# Covering a helical face of an archaeal HEPN domain

## The surface to cover

The target is an archaeal HEPN domain-containing protein, and the binder covers a face built from its helices. That face mixes greasy and aromatic side chains with many charged ones. The binder is a nanobody. Everything here, shapes and outcomes alike, is computed from modelled complexes of the two proteins; nothing is measured.

Target sequence: MDIESCLREGFLQKIKIERDLIEKELEEAKYDGGKAKRAFEEGDFKWSIVKSYYSMFHAARAVLFSLGLKERRHFAIRVVLEDLNAKGKLESRFISDFSAALGAREDANYRYTYSQETAAYLLRAAGDFLARMKRLAKKL

Starting binder sequence: QVQLVESGGGLVQPRGSLRLSCAASGFTSPPLLMSWYRQAPGKEREMVSTILSSGNIINYSDSVKGRFTISRDNAKNTVYLHMNSLKPEDTAVYYCNAVSKGGDPWGQGTQVTVSS

Predicted complex (target, then binder):
């Protein structure tokens, strides 16, 4: 499935590009990253995983908003990131990390499966992801 | 206080090999995650490889797969990066990072220079 199909099926929508909204998403990503780190340090690995995911979610939305796009499904974010990768603008690692975070959040919330190691990995990955999305959004 | 100390960097010819070490100290238990990153001049810091305390989930960036190997010795709290088939584009400062309950410290870095 590609961006055009997602727009046609209503999984993505076009929006007006507004810098204040882009900056707000990046601020929310930083906020959630801070919450993930605090939760991790306190041993709340479930919450750390969830907040790591939402840090990455908001970071990716900032990139989507910079392209004049908004997701209506979380999977549509990955479709946009894959398009950027195909165009040589984004490394494949970040797509893999986003998918891993989404799956880990679902496991933590709905299957009660979470570990220190998963939380540690996603905490590191969310920090790298935010830094990368900031640079990507700035260029776009 | 927790510290990470990298060593083993240096000047090497193309197709050469190096082994980097990162000794972790001050931790009460092995860090949950240890990683190598690098930063080349004019470029952003990038992940090279990551390994868990269990030894599971070893990730490599696409640019180093098949050439670099990460390993760790939990008894010594040390992570290694075995670099083979080195190329000029591997020239960078290599940083060690750890994730633990007490924080996610970085080392000071070790320079690797691959010159023809």
């Amino acid at each position: 499935m590609d961006i055009e199909s997602c727009l046609r099926e209503g999984f993505l929508q076009k929006i007006k590009i507004e810098r204040d909204l882009i900056e707000k998403e990046l601020e929310e990503a930083k906020y959630d990253g801070g919450k993930a780190k605090r939760a991790f340090e306190e041993g709340d690995f479930k919450w750390s995983i969830v907040k790591s995911y939402y840090s990455m979610f908001h970071a990716a939305r900032a990139v989507l908003f910079s392209l004049g796009l908004k997701e209506r499904r979380h999977f549509a974010i990955r479709v946009v990131l894959e398009d950027l990768n195909a165009k040589g603008k984004l490394e494949s690692r970040f797509i893999s990390d986003f998918s891993a975070a989404l799956g880990a959040r679902e496991d933590a919330n709905y299957r009660y499966t979470y570990s220190q190691e998963t939380a540690a990995y996603l905490l590191r990955a969310a920090g790298d992801f935010l830094a990368r999305m900031k640079r990507l959004a700035k260029k776009l | 206080q927790v510290q990470l100390v990298e060593s083993g960097g240096g000047l090497v010819q193309p197709r050469g090999s190096l082994r980097l070490s990162c000794a972790a100290s001050g931790f009460t238990s092995p860090p949950l995650l240890m990683s190598w990153y690098r930063q080349a001049p004019g470029k952003e810091r990038e992940m090279v490889s990551t390994i868990l305390s269990s030894g599971n989930i070893i990730n490599y960036s696409d640019s180093v797969k098949g050439r670099f190997t990460i390993s760790r010795d939990n008894a010594k709290n040390t992570v290694y990066l075995h670099m083979n088939s080195l190329k000029p584009e591997d020239t960078a400062v290599y940083y060690c990072n750890a994730v633990s309950k007490g924080g996610d410290p970085w080392g000071q870095g070790t320079q690797v220079t691959v010159s023809s």

Residues are numbered sequentially along each chain, not by an antibody scheme. In the starting model, the binder's Leu32 and Leu33 (CDR1) sit on a nonpolar patch around target Phe40, Ala120 and Tyr121. In CDR2, Leu52, Ser53 and Ser54 meet target Glu117, while Asn59 hydrogen-bonds to target Tyr121. In CDR3, Val99 packs on target Phe40 and Ala120, and Asp104 forms salt bridges with target Lys37 and Arg124. The framework adds Tyr37 against target Arg124 and Asp128, Glu44 paired with target Arg135, Met47 on target Arg93, and Asp62 bonded to target Ser92.

## CDR1, CDR2 and the tip of CDR3

Problem: The first design combines L32F, I58M and K101P. Leu32 packs on target Phe40, Gln116 and Ala120; Ile58 has no steady contact; Lys101 only grazes the target near Phe40. Estimate whether the trio improves, impairs or maintains predicted binding.

Solution: Likely impairs, and by a wide margin. The model finds no placement it can trust, so there are no new contacts to explain the fall or to assign blame. The starting design remains the running best.

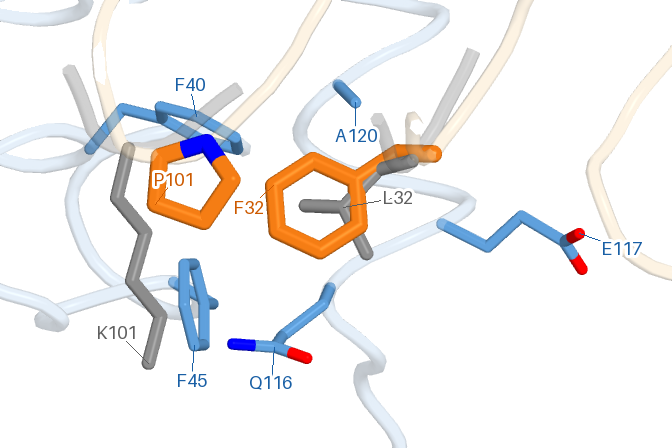
Close-up of L32F and K101P, with old side chains gray, new ones orange, and target Phe40, Phe45, Gln116, Glu117 and Ala120 blue. The close-ups each come from a single predicted structure, whose polar contacts are dashed; a bond that most other predictions lack is treated as absent in the text.

Problem: L32F and I58M return, now with S100N. Ser100, in CDR3, lightly touches target Phe40. Quick question: does this set make the binder bind the target better, as predicted?

Solution: No, it is predicted to bind far worse. Again the pose is unreliable, and the three edits cannot be separated. None is kept.

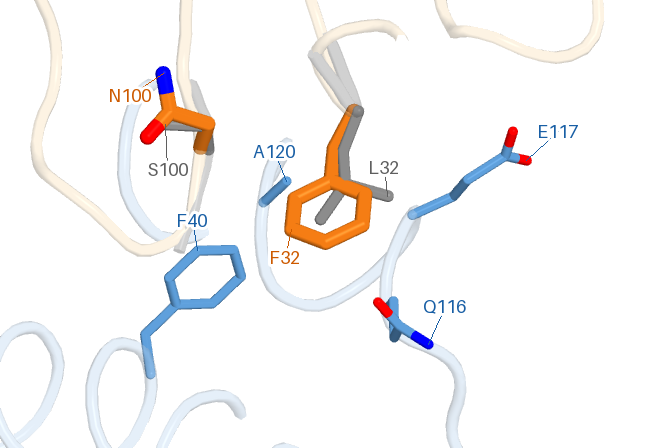
Close-up of L32F and S100N with target Phe40, Gln116, Glu117 and Ala120.

Problem: Two histidines come in through L52H and K101H. Leu52 packs on target Glu117, and Lys101 skims target Phe40, Glu41, Phe45 and Gln116. Is predicted complex formation favoured or disfavoured?

Solution: Strongly disfavoured. No dependable pose emerges, so the contacts cannot say which histidine does the harm. The running best is unchanged.

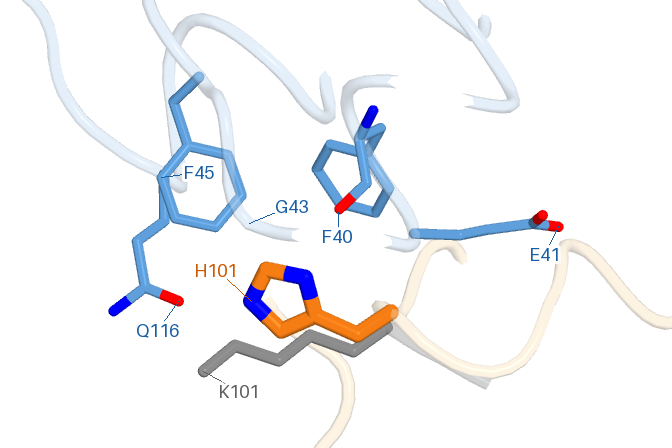
Close-up of K101H, the variant laid onto the earlier design's pose, with target Phe40, Glu41, Gly43, Phe45 and Gln116.

Problem: K101Y stands alone, swapping the lightly engaged lysine for an aromatic residue. Judge the variant: does predicted binding to the target drop?

Solution: Yes, it drops a long way. With a single edit, the loss belongs to tyrosine at 101 in this setting. The cause stays open, because the modelled complex is too uncertain to read. Lys101 stays.

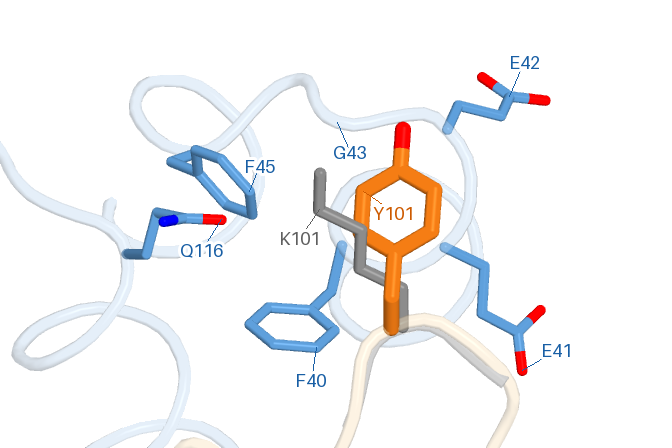
Close-up of K101Y with target Phe40, Glu41, Glu42, Gly43, Phe45 and Gln116.

## CDR3 beside Lys37 and Phe40

Problem: Consider K101P, G102N and D104F together. Lys101 makes only glancing contacts, Gly102 none that last, and Asp104 holds salt bridges to target Lys37 and Arg124. Does the set raise, lower or preserve predicted binding?

Solution: It raises it, and all three edits carry forward. Phe104 now packs on target Lys37, Phe40, Glu41 and Leu123, Pro101 packs on target Phe40, and the unedited Ile58 gains target Tyr121. Asn102 still has no steady contact. A plausible reading is that the new nonpolar contact outweighs the lost salt bridges, though the edits are not tested apart.

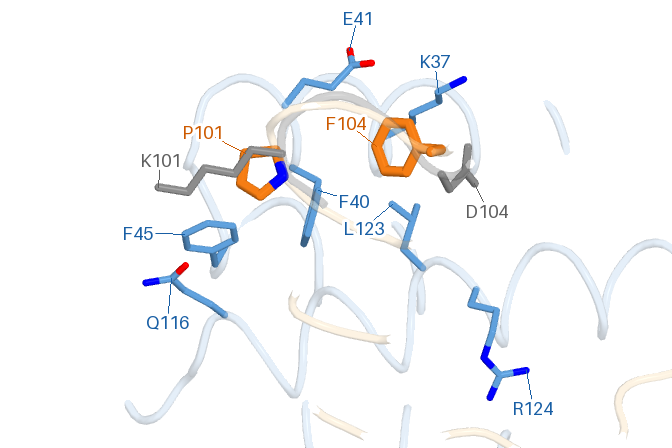
Close-up of D104F and K101P with target Lys37, Phe40, Glu41, Phe45, Gln116, Leu123 and Arg124.

Problem: On that new running best, S100D, P101K and F104W are made at once. Ser100 brushes target Phe40, Pro101 packs on it, and Phe104 covers target Lys37, Phe40, Glu41 and Leu123. Does the variant lose predicted affinity for the target?

Solution: Yes, affinity is predicted to be lost. Trp104 keeps most of the old footprint but not target Glu41, and Lys101 makes only passing contacts where Pro101 packed. That weaker packing may contribute, but the share of each edit is unknown. The running best keeps Ser100, Pro101 and Phe104.

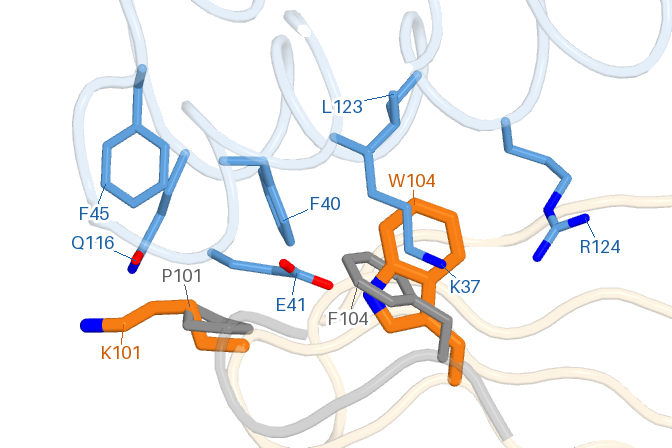
Close-up of F104W and P101K with target Lys37, Phe40, Glu41, Phe45, Gln116, Leu123 and Arg124.

Problem: S53P, N59D and F104V reach across two loops. Ser53 hydrogen-bonds to target Glu117, Asn59 to target Tyr121, and Phe104 packs around target Phe40. Estimate whether predicted binding improves, weakens or holds.

Solution: It likely weakens. Val104 merely grazes target Lys37, both named hydrogen bonds disappear, and Ser54 loses its backbone bond to target Glu117. Ser35 gains a bond to target Arg124. Valine's smaller side chain probably covers less surface, but the polar losses arrive with it. The running best is not altered.

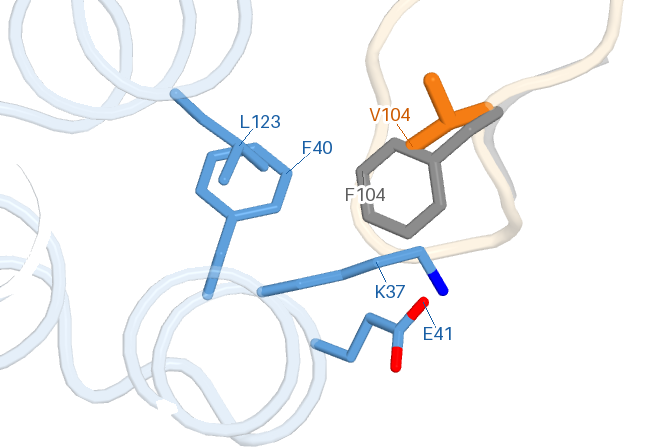
Close-up of F104V with target Lys37, Phe40, Glu41 and Leu123.

Problem: P101R is a single edit, replacing a proline that packs on target Phe40 with a long, positively charged side chain. Quick question: does it make the binder bind the target better, as predicted?

Solution: No, predicted binding stays about the same. The Arg101 side chain hydrogen-bonds to the backbone of target Glu41 and Glu42 and packs on target Gly43. Meanwhile Leu32 loses target Ala120, and Ser53 and Ser54 lose bonds to target Glu117. The gains and losses may roughly cancel. Pro101 is retained.

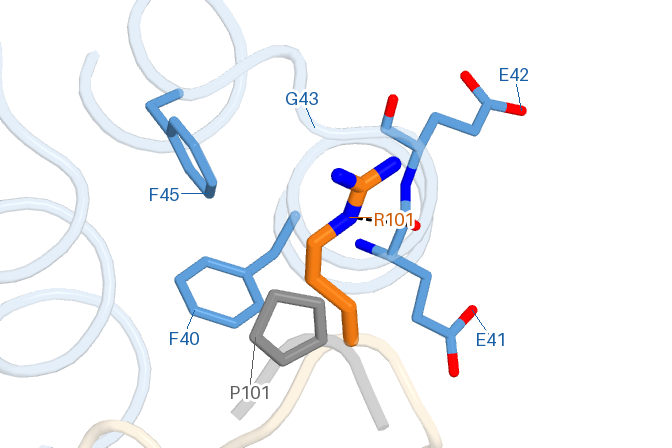
Close-up of P101R with target Phe40, Glu41, Glu42, Gly43 and Phe45.

## CDR1 and CDR2 around Tyr121

Problem: L32G, L33F and S100I are tried together. Leu32 packs on target Phe40, Gln116 and Ala120, Leu33 on target Ala120, Tyr121 and Arg124, and Ser100 barely reaches target Phe40. Is predicted complex formation favoured or disfavoured?

Solution: Heavily disfavoured. The model offers no credible arrangement. Glycine has no side chain with which to replace leucine's packing, which may matter, but the other two edits could be at fault as well. All three are dropped.

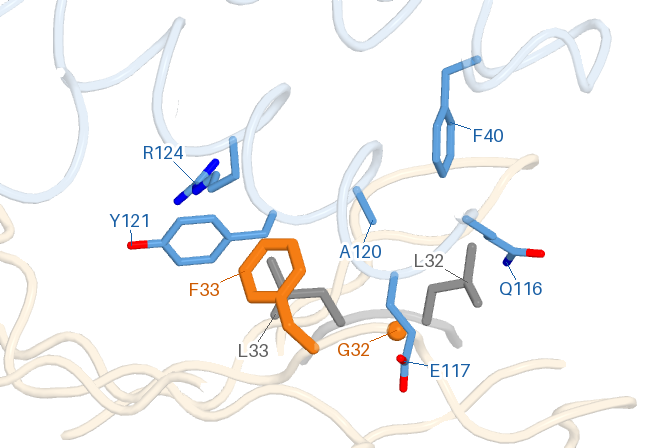
Close-up of L33F and L32G with target Phe40, Gln116, Glu117, Ala120, Tyr121 and Arg124.

Problem: L32R, I58D and F104W put charge into two nonpolar positions and a larger ring into a third. Leu32 packs near target Phe40, Ile58 on target Tyr121, and Phe104 on target Lys37, Phe40, Glu41 and Leu123. Judge the variant: does predicted binding drop?

Solution: Yes, steeply. No convincing pose survives. Charged side chains are likely poor substitutes for greasy ones at 32 and 58, though the test cannot isolate either. The running best stands.

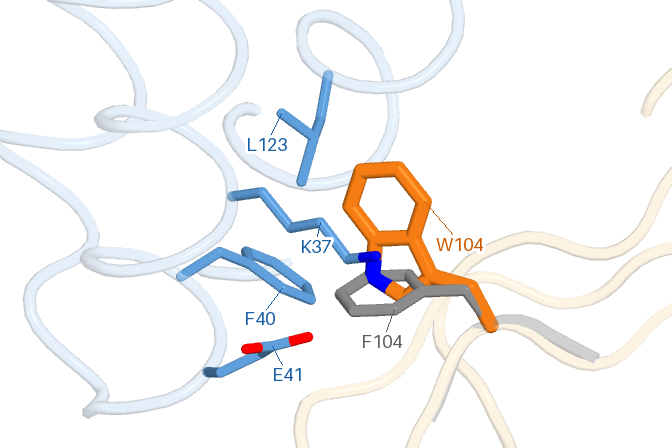
Close-up of F104W with target Lys37, Phe40, Glu41 and Leu123.

Problem: Consider L52Y, S53L and S100V. Leu52 packs on target Glu117, Ser53 hydrogen-bonds to that same residue, and Ser100 lightly touches target Phe40. Does the set raise, lower or preserve predicted binding?

Solution: It lowers it greatly. Leu53 cannot make the side-chain hydrogen bond that serine makes, one possible factor among three edits. The pose is too doubtful to say more, and nothing is carried over.

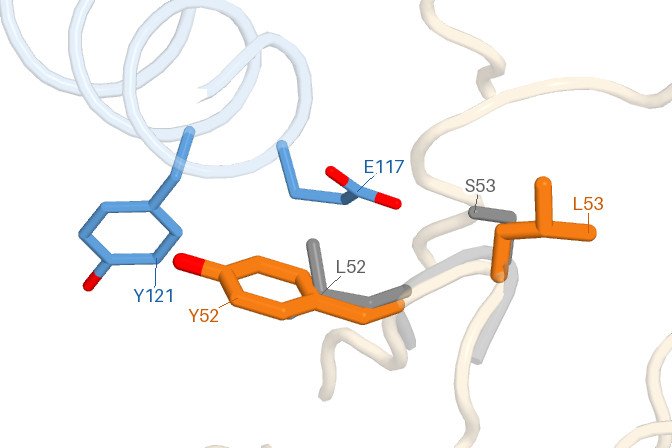
Close-up of L52Y and S53L with target Glu117 and Tyr121.

## All three loops, from Phe40 to Arg124

Problem: S100N is made alone. Ser100 has only a light touch on target Phe40. Does the variant lose predicted affinity for the target?

Solution: No, it is predicted to gain affinity, and Asn100 joins the running best. Yet Asn100 touches target Phe40 just as lightly as serine did, so the contacts do not explain the gain.

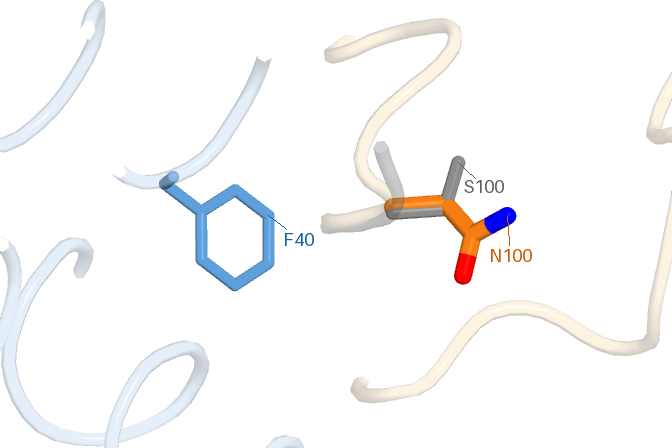
Close-up of S100N with target Phe40.

Problem: L33I and F104L change two packing residues. Leu33 sits on target Ala120, Tyr121 and Arg124; Phe104 covers target Lys37, Phe40, Glu41 and Leu123. Estimate whether the pair improves, impairs or maintains predicted binding.

Solution: Likely impairs, severely. Both replacements are still nonpolar, so greasiness alone seems not to be enough; shape may count too. Without a reliable pose, the two effects stay entangled. Leu33 and Phe104 remain.

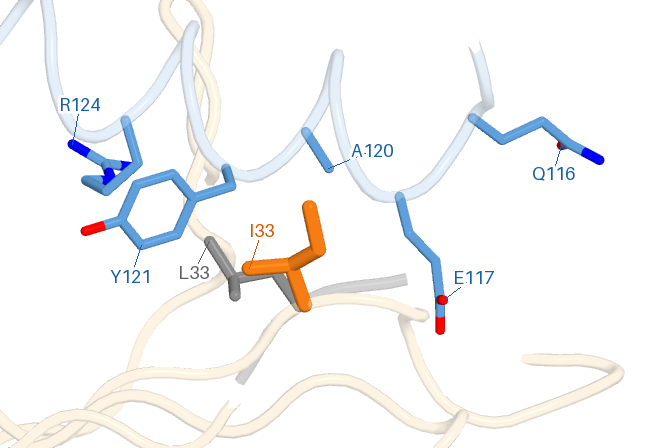
Close-up of L33I, the variant laid onto the earlier design's pose, with target Gln116, Glu117, Ala120, Tyr121 and Arg124.

Problem: T50Q, N97Q and P101L come as a set. Thr50 grazes target Tyr121, Asn97 grazes target Arg124, and Pro101 packs on target Phe40 and Phe45. Quick question: is the binder predicted to bind better?

Solution: No, much worse. The binder shifts on the target: Gln50 and Gln97 drift to light contacts around target Ser96, Leu101 packs on target Tyr121, and Tyr37 no longer packs on target Arg124. The larger side chains may upset the original fit, but which one matters is unclear. The running best is untouched.

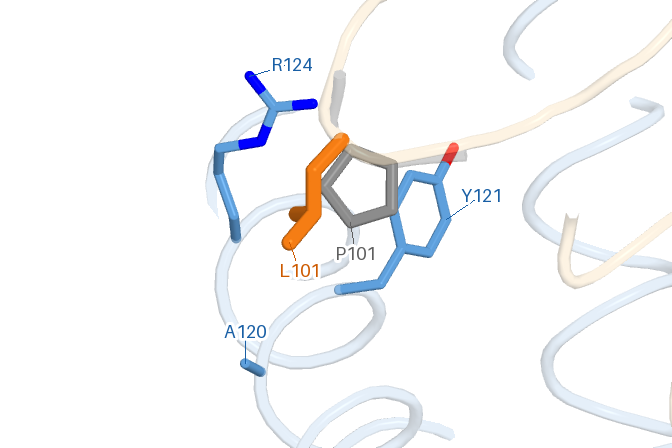
Close-up of P101L, the old binder laid onto the new pose, with target Ala120, Tyr121 and Arg124.

Problem: L32I, N97D and F104L are combined. Leu32 packs on target Phe40, Gln116 and Ala120, Asn97 only brushes target Arg124, and Phe104 packs around target Phe40. Is predicted complex formation favoured or disfavoured?

Solution: Disfavoured, by a large margin. Leucine at 104 lacks phenylalanine's aromatic ring, which may cost packing, but no trustworthy pose confirms it and two other edits are present. None is adopted.

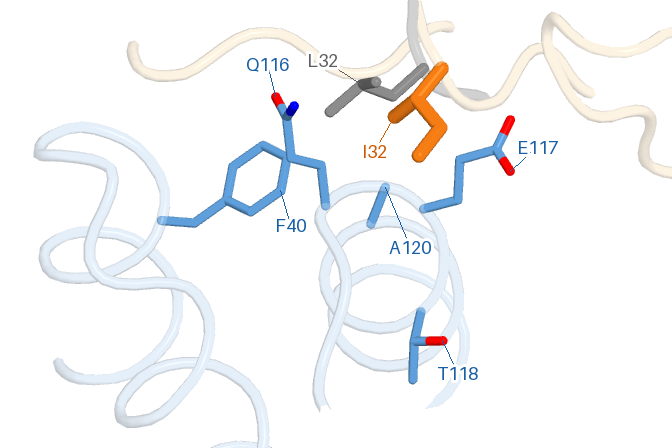
Close-up of L32I, the variant laid onto the earlier design's pose, with target Phe40, Gln116, Glu117, Thr118 and Ala120.

Problem: L33R and N97S both lie near target Arg124. Leu33 packs on it and on target Ala120 and Tyr121, while Asn97 touches it lightly. Judge the variant: does predicted binding drop?

Solution: Yes, sharply, even though contacts appear to be gained. Arg33 keeps the old packing and its side chain hydrogen-bonds to the backbone of target Tyr121; Ser97 bonds to target Arg124. The whole pose moves, however. Placing one positive charge beside another is a possible cost. Leu33 and Asn97 stay.

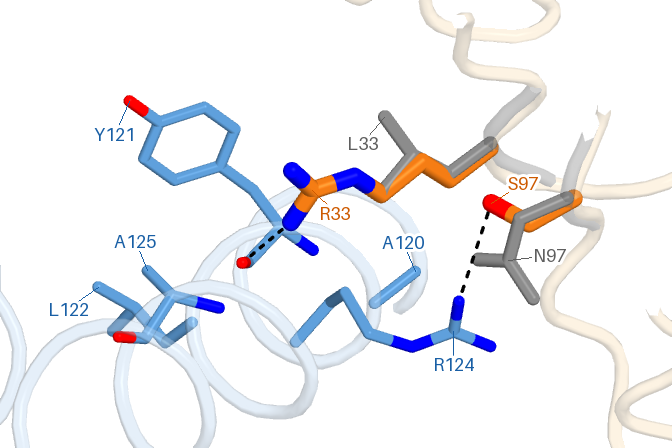
Close-up of L33R and N97S with target Ala120, Tyr121, Leu122, Arg124 and Ala125.

Problem: Consider L52A with I58M. Leu52 packs on target Glu117, and Ile58 has no steady contact in the current running best. Does the pair raise, lower or preserve predicted binding?

Solution: It raises it, and both edits are kept. Ala52 still packs on target Glu117, and Met58 now packs on target Tyr121, although Leu33 gives up target Arg124. Methionine's long nonpolar side chain may suit the aromatic neighbour, but the gain belongs to the pair.

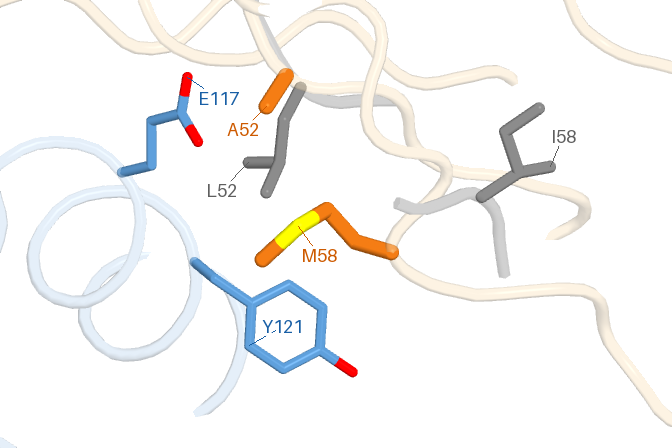
Close-up of L52A and I58M with target Glu117 and Tyr121.

This last running best is the overall best, predicted to bind far better than the starting design. It carries Ala52, Met58, Asn100, Pro101, Asn102 and Phe104.

Final binder sequence: QVQLVESGGGLVQPRGSLRLSCAASGFTSPPLLMSWYRQAPGKEREMVSTIASSGNIMNYSDSVKGRFTISRDNAKNTVYLHMNSLKPEDTAVYYCNAVNPNGFPWGQGTQVTVSS

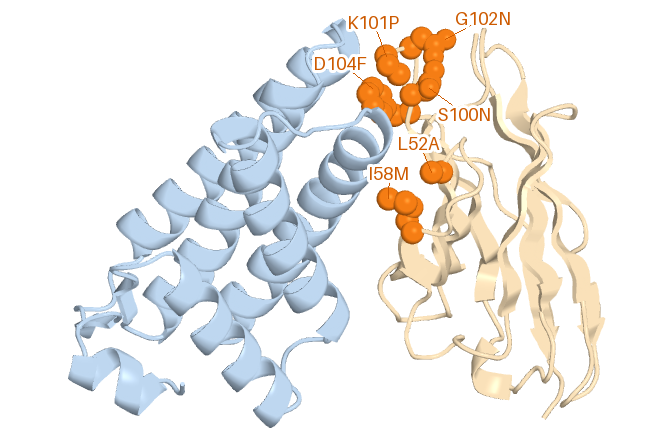
The whole final complex, target pale blue and binder pale orange, with the side chains that differ from the start as orange spheres.

## What this target wants from a binder

The predictions favor a nonpolar core over target Phe40, Ala120 and Tyr121. Leucine is the best residue seen at 32 and 33; every replacement there falls far behind, though always alongside other edits. At 104, phenylalanine leads, and the sets bringing tryptophan, valine or leucine all lose ground.

Around that core, small or flexible residues do well. Alanine at 52 and methionine at 58 succeed as a pair, while methionine at 58 fails in sets that also carry L32F. At 101, proline works in company and arginine matches it, but tyrosine, tested alone against the original lysine, is poor. Asparagine at 100 helps by itself once Pro101 and Phe104 are present, for reasons the contacts do not show.

The polar rim deserves care. Ser53, Ser54 and Asn59 bond to target Glu117 and Tyr121, and sets that replace Ser53 or Asn59 do worse. In the framework, Glu44 pairs with target Arg135, Tyr37 with target Asp128, and Asp62 with target Ser92; these were never varied, so their worth is inferred from contacts alone.

What to avoid, with the doubt that combined edits leave, is charge at 32, 33 or 58, a smaller side chain at 104, and the assumption that an extra hydrogen bond must help.